# Designing a minibinder against a DUF4936 protein

The target is a DUF4936 domain-containing protein from Pigmentiphaga litoralis, possibly one domain of it. The binder has 89 residues.

Target sequence: MSVSSHLYVYYKLADADQAAARLLAFQVLDAGKPWCDRTALQRRPELRDGVSTWMETYENVWDIGALEHAINAAAISSGLSARLASPRHAEIFEDIPVSLDFGSIE

Starting binder: MRFAEKMRRWFEANEELIRERFRRSWERRGDVALGETKFQNVAIAVYSAAEGASSEESARRAFEKLLEILERDAGISREEAERLFDEVN

Backbone model:
């Protein structure tokens, strides 16, 4: 067992909300840090009809339930959820191994 | 005692100390509001572990991350944090 899991949370927000949402989204990422190795905040480079798409990334998550509990609580309490133009969407991905690890690479 | 329960007791016993250390650290950095946010995120992690989403292993790993956060963002050394944790019954 050594499959790494990652959580991606994405949503849309109006251009006018991006400055305030940035501060709140980093607050949410911070709440996730005890449950994963790395966090990042990214967005699509283009606006479409005045709307931007952002993505929170949580890499190498060892407790998805605890992570989701923490970031969902933070998204509500920070006020981030109230500013969004869409719900928060979450997707879990696992690494697909490059090779079998059990001492038999060659 | 379950590790997540000990984490909760540790946090409650030392809440004011930890909060003040975040405040001092971020006051010097010019962003007291961010210091309070980072303190609240420690509380969220502790209560997320205690409220039932965590295994013993997951709670221990989260605590290791919290020790890193306390040292980096609150100026609480690992040794000090572990001593406070060990003093909780």
């Amino acid at each position: 067992m050594s499959v790494s899991s990652h959580l991606y949370v994405y949503y849309k927000l109006a251009d006018a909300d991006q400055a305030a949402a940035r501060l709140l989204a980093f607050q949410v990422l911070d709440a996730g840090k005890p449950w994963c190795d790395r966090t990042a905040l990214q967005r699509r480079p283009e606006l479409r009809d005045g709307v931007s798409t952002w993505m929170e990334t949580y890499e190498n998550v060892w407790d998805i339930g605890a992570l989701e509990h923490a970031i969902n609580a933070a998204a509500i309490s920070s006020g981030l959820s109230a500013r969004l133009a869409s719900p928060r969407h979450a997707e879990i991905f696992e690494d697909i191994p490059v090779s079998l690890d059990f001492g038999s690479i060659e | 005692m379950r590790f997540a329960e000990k984490m909760r007791r540790w946090f409650e016993a030392n809440e004011e100390l930890i909060r003040e250390r975040f405040r001092r650290s971020w006051e010097r950095r010019g962003d007291v509001a961010l210091g309070e946010t980072k303190f609240q995120n420690v509380a969220i992690a502790v209560y997320s572990a205690a409220e039932g989403a965590s295994s013993e292993e997951s709670a221990r790993r989260a605590f290791e991350k919290l020790l890193e956060i306390l040292e980096r963002d609150a100026g609480i050394s690992r040794e000090e944090a572990e001593r406070l944790f060990d003093e909780v019954n």

The target's site spans two helical stretches, Q27 to K33 and G65 to S77, the loop residues P34, W35, W62 and D63, and the strand residue D37. The starting binder meets it with its second and third helices. All structures and binding effects here are computed; none are measured.

## Trial 1: N41A and E51G

In the N41A/E51G variant, predicted recognition of the target is better. Binder position 41, in helix 2, gives up a hydrogen bond to the backbone of target Q27 but still rests against D30 and A31. Loop position 51 makes no lasting contact. Binder S48 gains a bond to target A70's backbone, so a smaller residue 41 may let the helix settle differently. Both swaps carry forward.

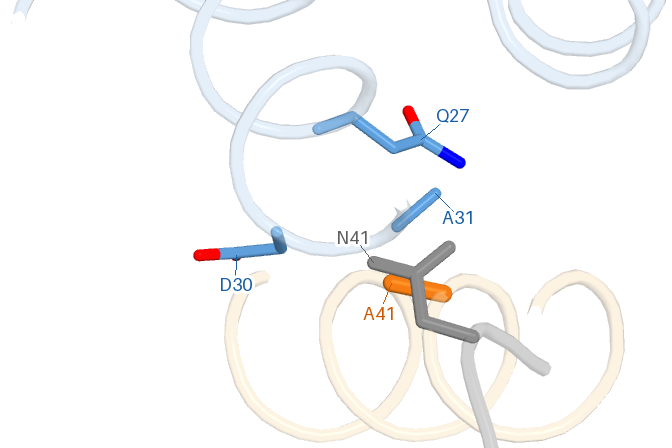
N41A beside target Q27, D30 and A31, with the old side chain gray, the new one orange and target residues blue. These views use one predicted model apiece and draw its polar contacts as dashes; some don't hold up in repeat predictions, and the text doesn't count them.

## Trial 2: S58A and K65E

The S58A/K65E pair is predicted to fall far below the running best. No reliable bound arrangement emerges. In helix 3, alanine removes the hydroxyl that bonded to target D63, while glutamate replaces a lysine that paired with target D37. Either change could weaken recognition of these acidic residues.

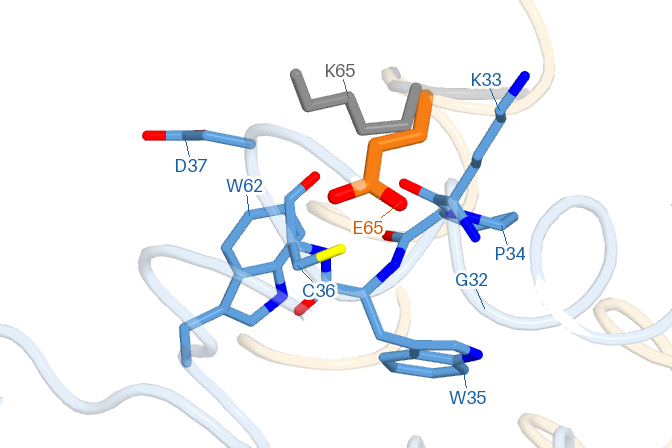
K65E near target P34, D37 and W62, with the variant laid onto the earlier design's pose.

## Trial 3: R61L and A62I

R61L with A62I likely makes a much looser binder, by prediction. Again the binder cannot be placed with confidence. In helix 3, R61 lay against target W62, and A62 against target P34 and W35. Branched side chains may fit these ring surfaces poorly.

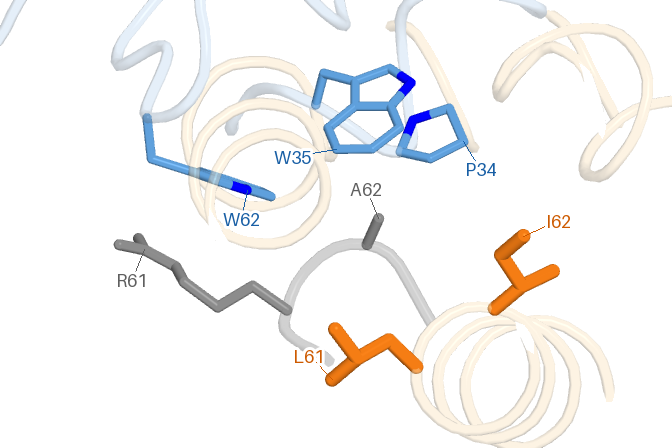
R61L and A62I near target P34, W35 and W62, with the variant laid onto the earlier design's pose.

## Trial 4: R2E and G52H

Predicted recognition is far better in the R2E/G52H variant. Binder G52, in the loop between the contacting helices, only grazed the target. Histidine reaches target A66 and H69 and hydrogen-bonds to the latter. Binder position 2 stays off the interface, so the new loop contact is the likelier cause. Both swaps are kept.

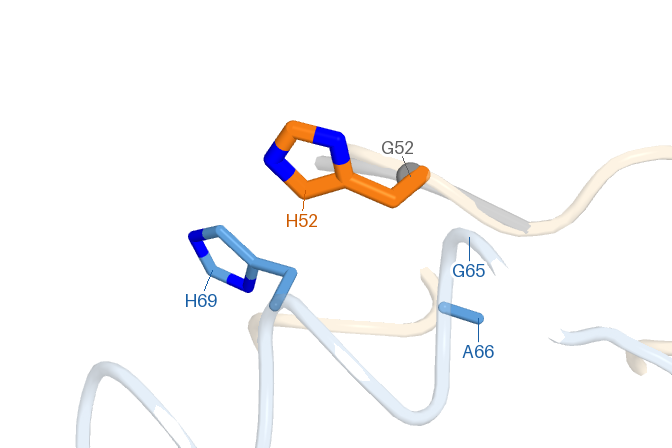
G52H beside target G65, A66 and H69.

## Trial 5: K38P and S54D

K38P with S54D is expected to underperform the running best by a wide margin. Proline removes binder K38's salt bridge to target D30 and may distort helix 2. In the binder's loop, aspartate keeps the backbone bond to target D63 but replaces serine's side-chain bond with a like charge.

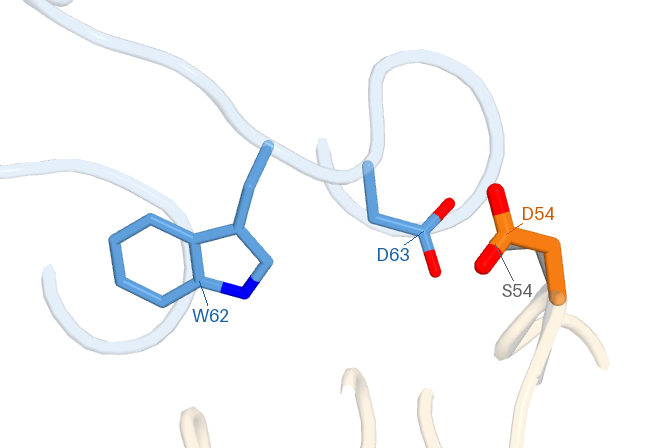
S54D beside target W62 and D63.

## Trial 6: R61W and K65F

R61W and K65F together likely loosen modelled binding greatly. Binder W61 loses arginine's contact with target W62. Binder F65 touches target K33 and P34 but gives up W62 and the salt bridge to D37. Long, flexible side chains seem to suit this patch better than rigid rings.

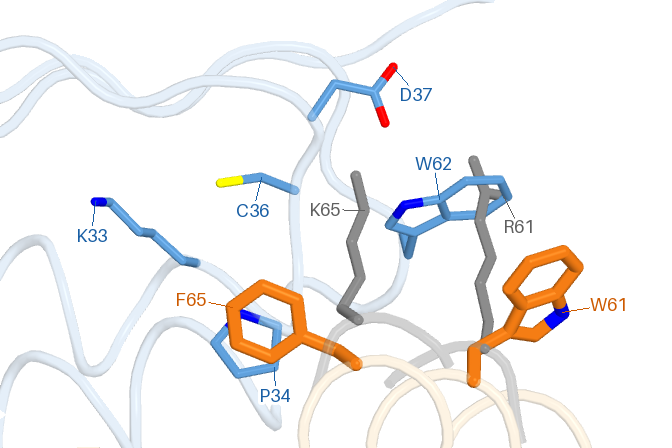
R61W and K65F near target K33, P34, D37 and W62.

## Trial 7: A45S and A53V

In the A45S/A53V variant, predicted recognition improves. Binder position 45, in helix 2, trades contact with target P34 for hydrogen bonds to W35 and the backbone of A31. In the binder's loop, valine rests on target W35, which alanine only brushed. A small polar group and added nonpolar surface may both help, and both carry forward.

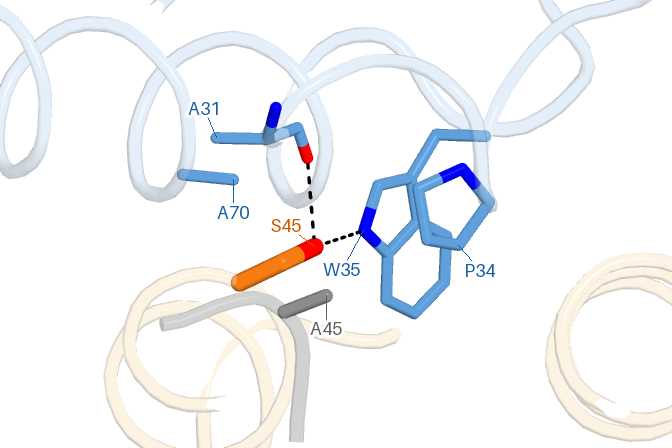
A45S among target A31, P34, W35 and A70.

## Trial 8: K38Y and A62G

The K38Y/A62G pair is computed to trail the running best badly. Binder Y38 touches target D30 but cannot form lysine's salt bridge. Binder G62 scarcely reaches target P34 and W35; losing the methyl group probably leaves a gap and makes helix 3 less stable.

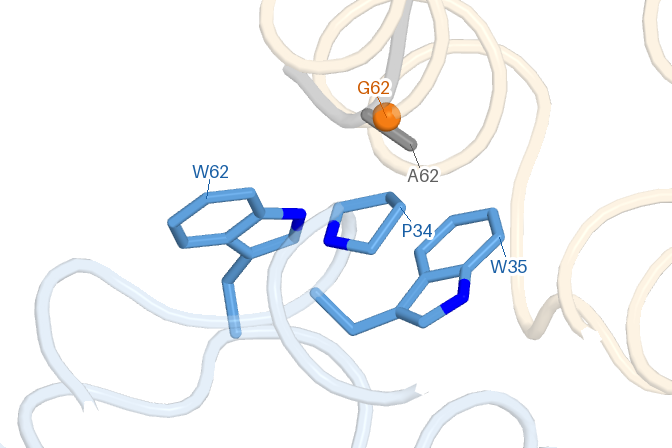
A62G near target P34, W35 and W62.

## Trial 9: E16A and E82L

E16A with E82L leaves predicted binding neither tighter nor looser. These binder positions, in helices 1 and 4, make no persistent target contact before or after, which fits the outcome. Neither swap is kept.

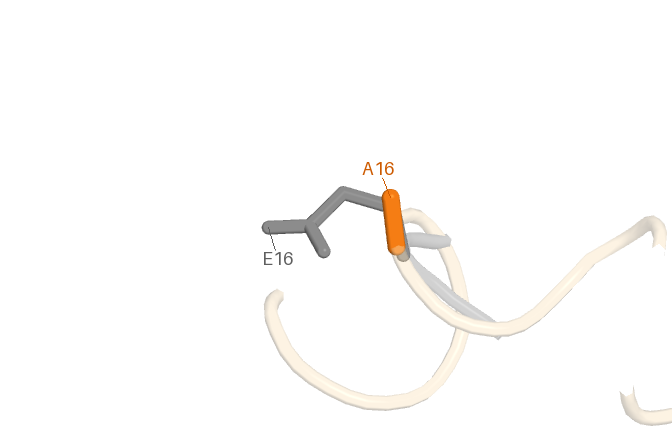
E16A, with no target residue close enough to draw.

## Trial 10: H52A and K65R

Predicted recognition is poorer in the H52A/K65R variant. Binder A52 touches target A66 and H69 but loses the hydrogen bond. Binder R65 stays on target P34 and W62, shifting its backbone bonding from target D37 to K33 and C36. The smaller loop residue may be the cost, though neither swap is isolated.

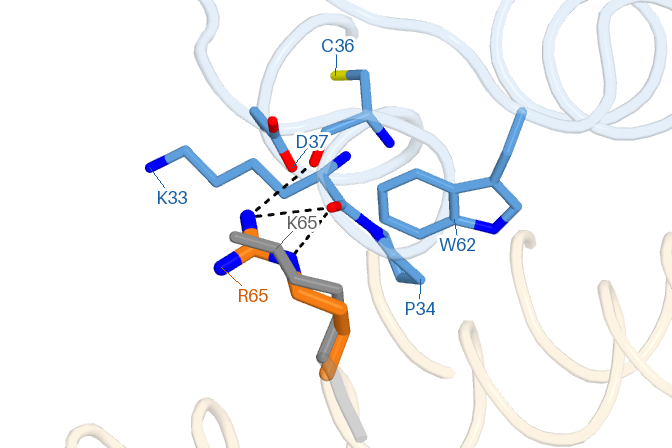
K65R beside target K33, P34, C36, D37 and W62.

## Trial 11: Q40K and A49E

Q40K with A49E is predicted to underperform the running best. Binder position 40 only skims target Q27 either way. E49, in helix 2, keeps target W35 and A66 and adds a bond to A70's backbone. That bond may not repay the cost of putting a charge in a nonpolar spot.

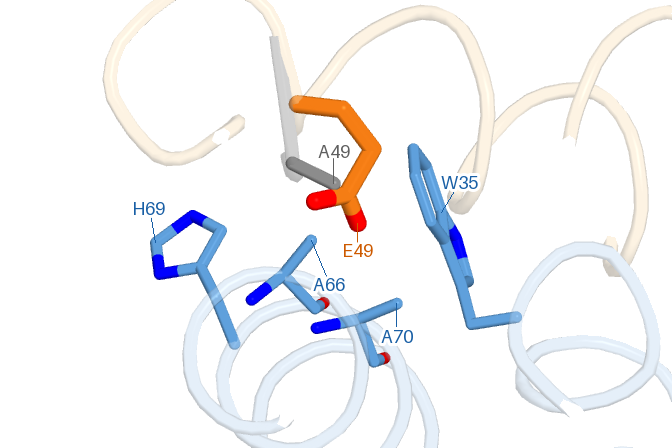
A49E among target W35, A66, H69 and A70.

## Trial 12: A49L and V53L

A49L and V53L likely make a far looser binder in the model. Binder L49 keeps target W35 but loses A66, and L53 leaves W35. Binder H52's bond to target H69 and S54's backbone bond to target D63 also disappear, suggesting that the extra bulk displaces the loop.

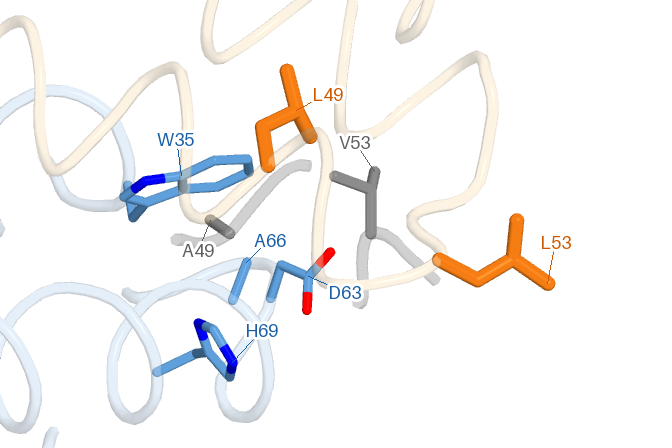
A49L and V53L near target W35, D63, A66 and H69.

## Trial 13: A41Q and A62I

In the A41Q/A62I variant, predicted recognition is much poorer. Binder Q41 bonds to target Q27's backbone, as the original asparagine did, but binder K38 loses its salt bridge to target D30. Binder I62 still touches target P34 and W35. Both larger residues may hold the helices away from a close fit.

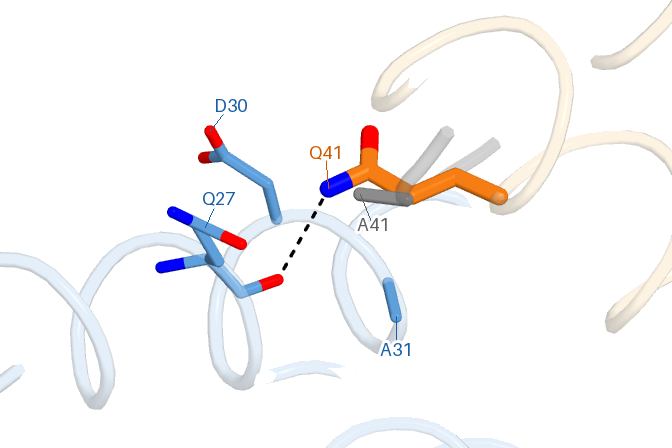
A41Q beside target Q27, D30 and A31.

## Trial 14: S58R and A62Y

The S58R/A62Y pair is expected to rank far below the running best. Binder R58 loses serine's bond to target D63 and forms no salt bridge in its place. Binder Y62 stays on target P34 and W35, but neighboring L66 lifts off P34, consistent with crowding.

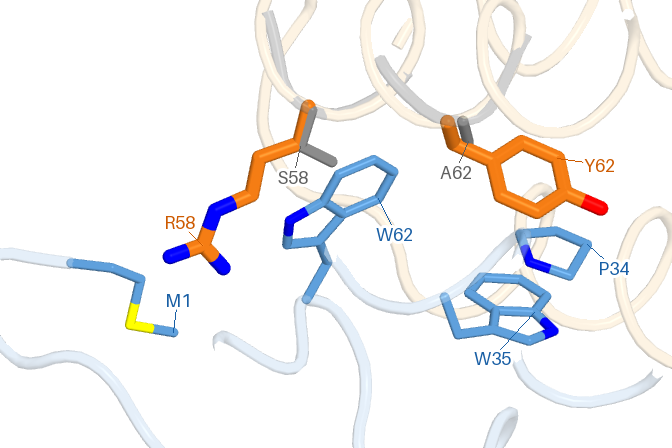
S58R and A62Y near target M1, P34, W35 and W62, with the old binder laid onto the new pose.

## Trial 15: T37R and H52V

T37R with H52V likely leaves computed binding about where it was. Binder R37, in helix 2, leans on target Q27 instead of bonding to it. Binder V52 covers target A66 and H69 without a hydrogen bond. Filling this space may matter more than the bond, unless arginine compensates. Neither swap is adopted.

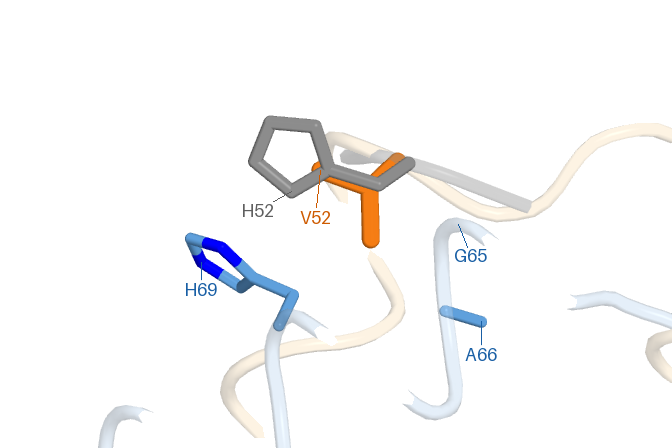
H52V beside target G65, A66 and H69.

## Trial 16: A49F and E57V

Predicted recognition drops sharply in the A49F/E57V variant. Like leucine, binder F49 keeps target W35 but loses A66, again suggesting too little room. V57, in helix 3, also drops glutamate's contact with target M1.

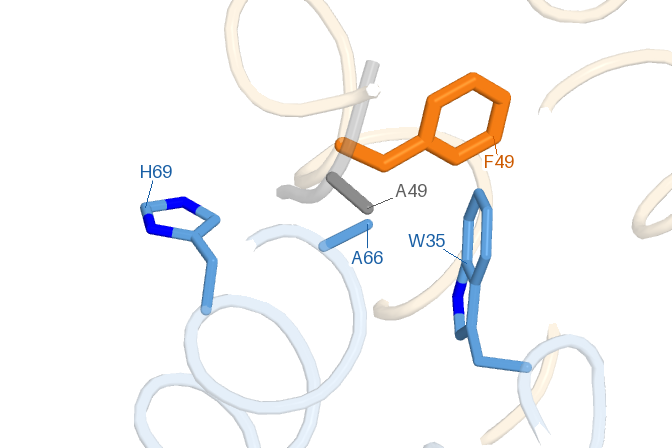
A49F near target W35, A66 and H69.

## Trial 17: M7L and K65Q

M7L with K65Q is predicted to match the running best. Binder position 7, in helix 1, loses only a glancing contact with target W35. Binder Q65 stays on target P34 and W62 and bonds to the backbone of K33 and C36, so a positive charge appears dispensable here. The running best stands.

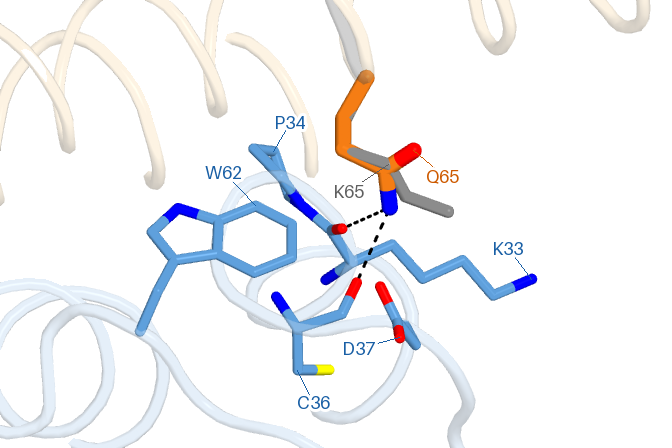
K65Q beside target K33, P34, C36, D37 and W62.

## Trial 18: K38P and S54D

K38P and S54D, now on a binder carrying S45 and V53, again give much looser predicted binding. The salt bridge to target D30 vanishes and binder D54 faces target D63, so the same penalties seem to apply.

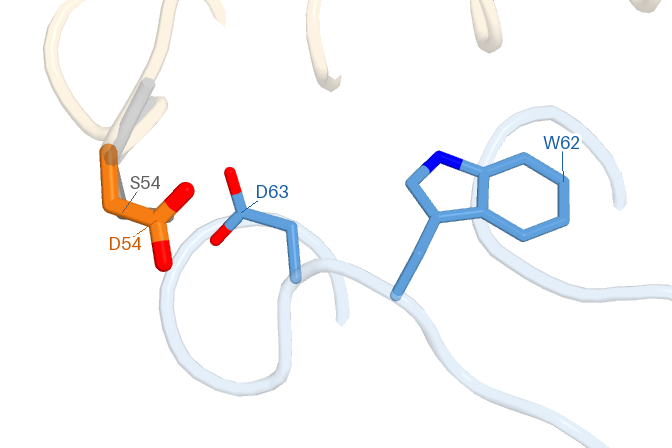
S54D beside target W62 and D63.

## Trial 19: Q40M and A62R

In the Q40M/A62R variant, predicted recognition is far poorer. The binder docks differently: M40 meets target H69, and R62 leaves target P34 and W35 for a salt bridge with D63. Arginine probably cannot fit where alanine sat.

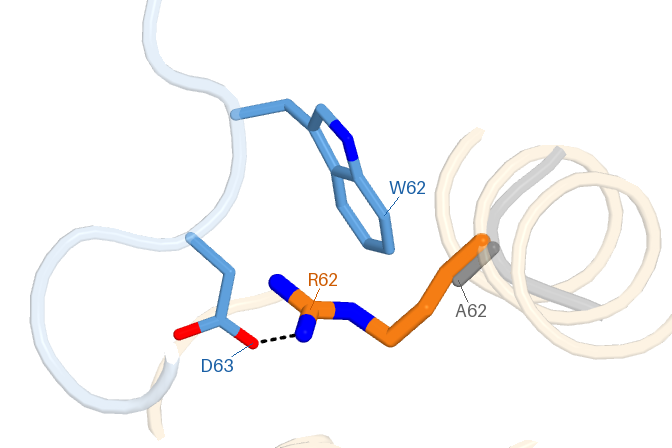
A62R near target W62 and D63, with the old binder laid onto the new pose.

## The final design

The best design comes from trial 7 and carries R2E, N41A, A45S, E51G, G52H and A53V. It is predicted to bind far better than the start, with a confidently modelled interface.

Final binder: MEFAEKMRRWFEANEELIRERFRRSWERRGDVALGETKFQAVAISVYSAAGHVSSEESARRAFEKLLEILERDAGISREEAERLFDEVN

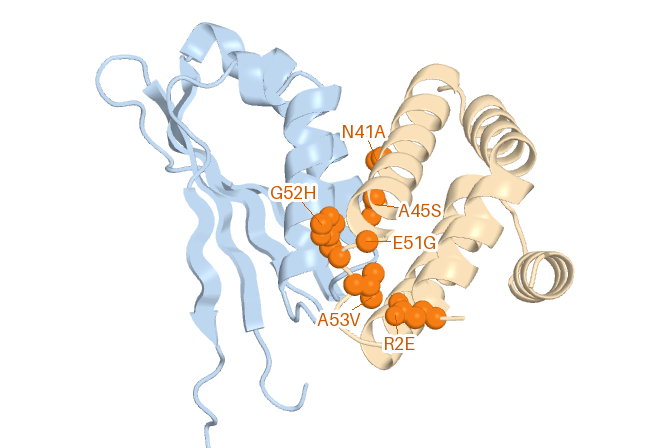
The final complex, with the target pale blue, the binder pale orange and side chains that differ from the start as orange spheres.

## What this target wants

The predictions favor small binder residues at the closest contacts: A41 against target D30 and A31, A49 against W35 and A66, and A62 against P34 and W35. Around target W35, they also favor a hydroxyl at binder position 45 and valine at 53. Binder position 52 suits histidine or valine against target H69.

For the target's acidic residues, they favor binder K38 opposite D30 and serines 54 and 58 beside D63. Target W62 suits long, flexible partners: arginine at binder position 61 and lysine or glutamine at 65.

The predictions disfavor larger residues at binder positions 41, 49 and 62, glycine at 62, proline at 38, rings at 61 and 65, and acids facing target D63 or D37. Every swap came with a partner, so these single-position preferences remain inferences.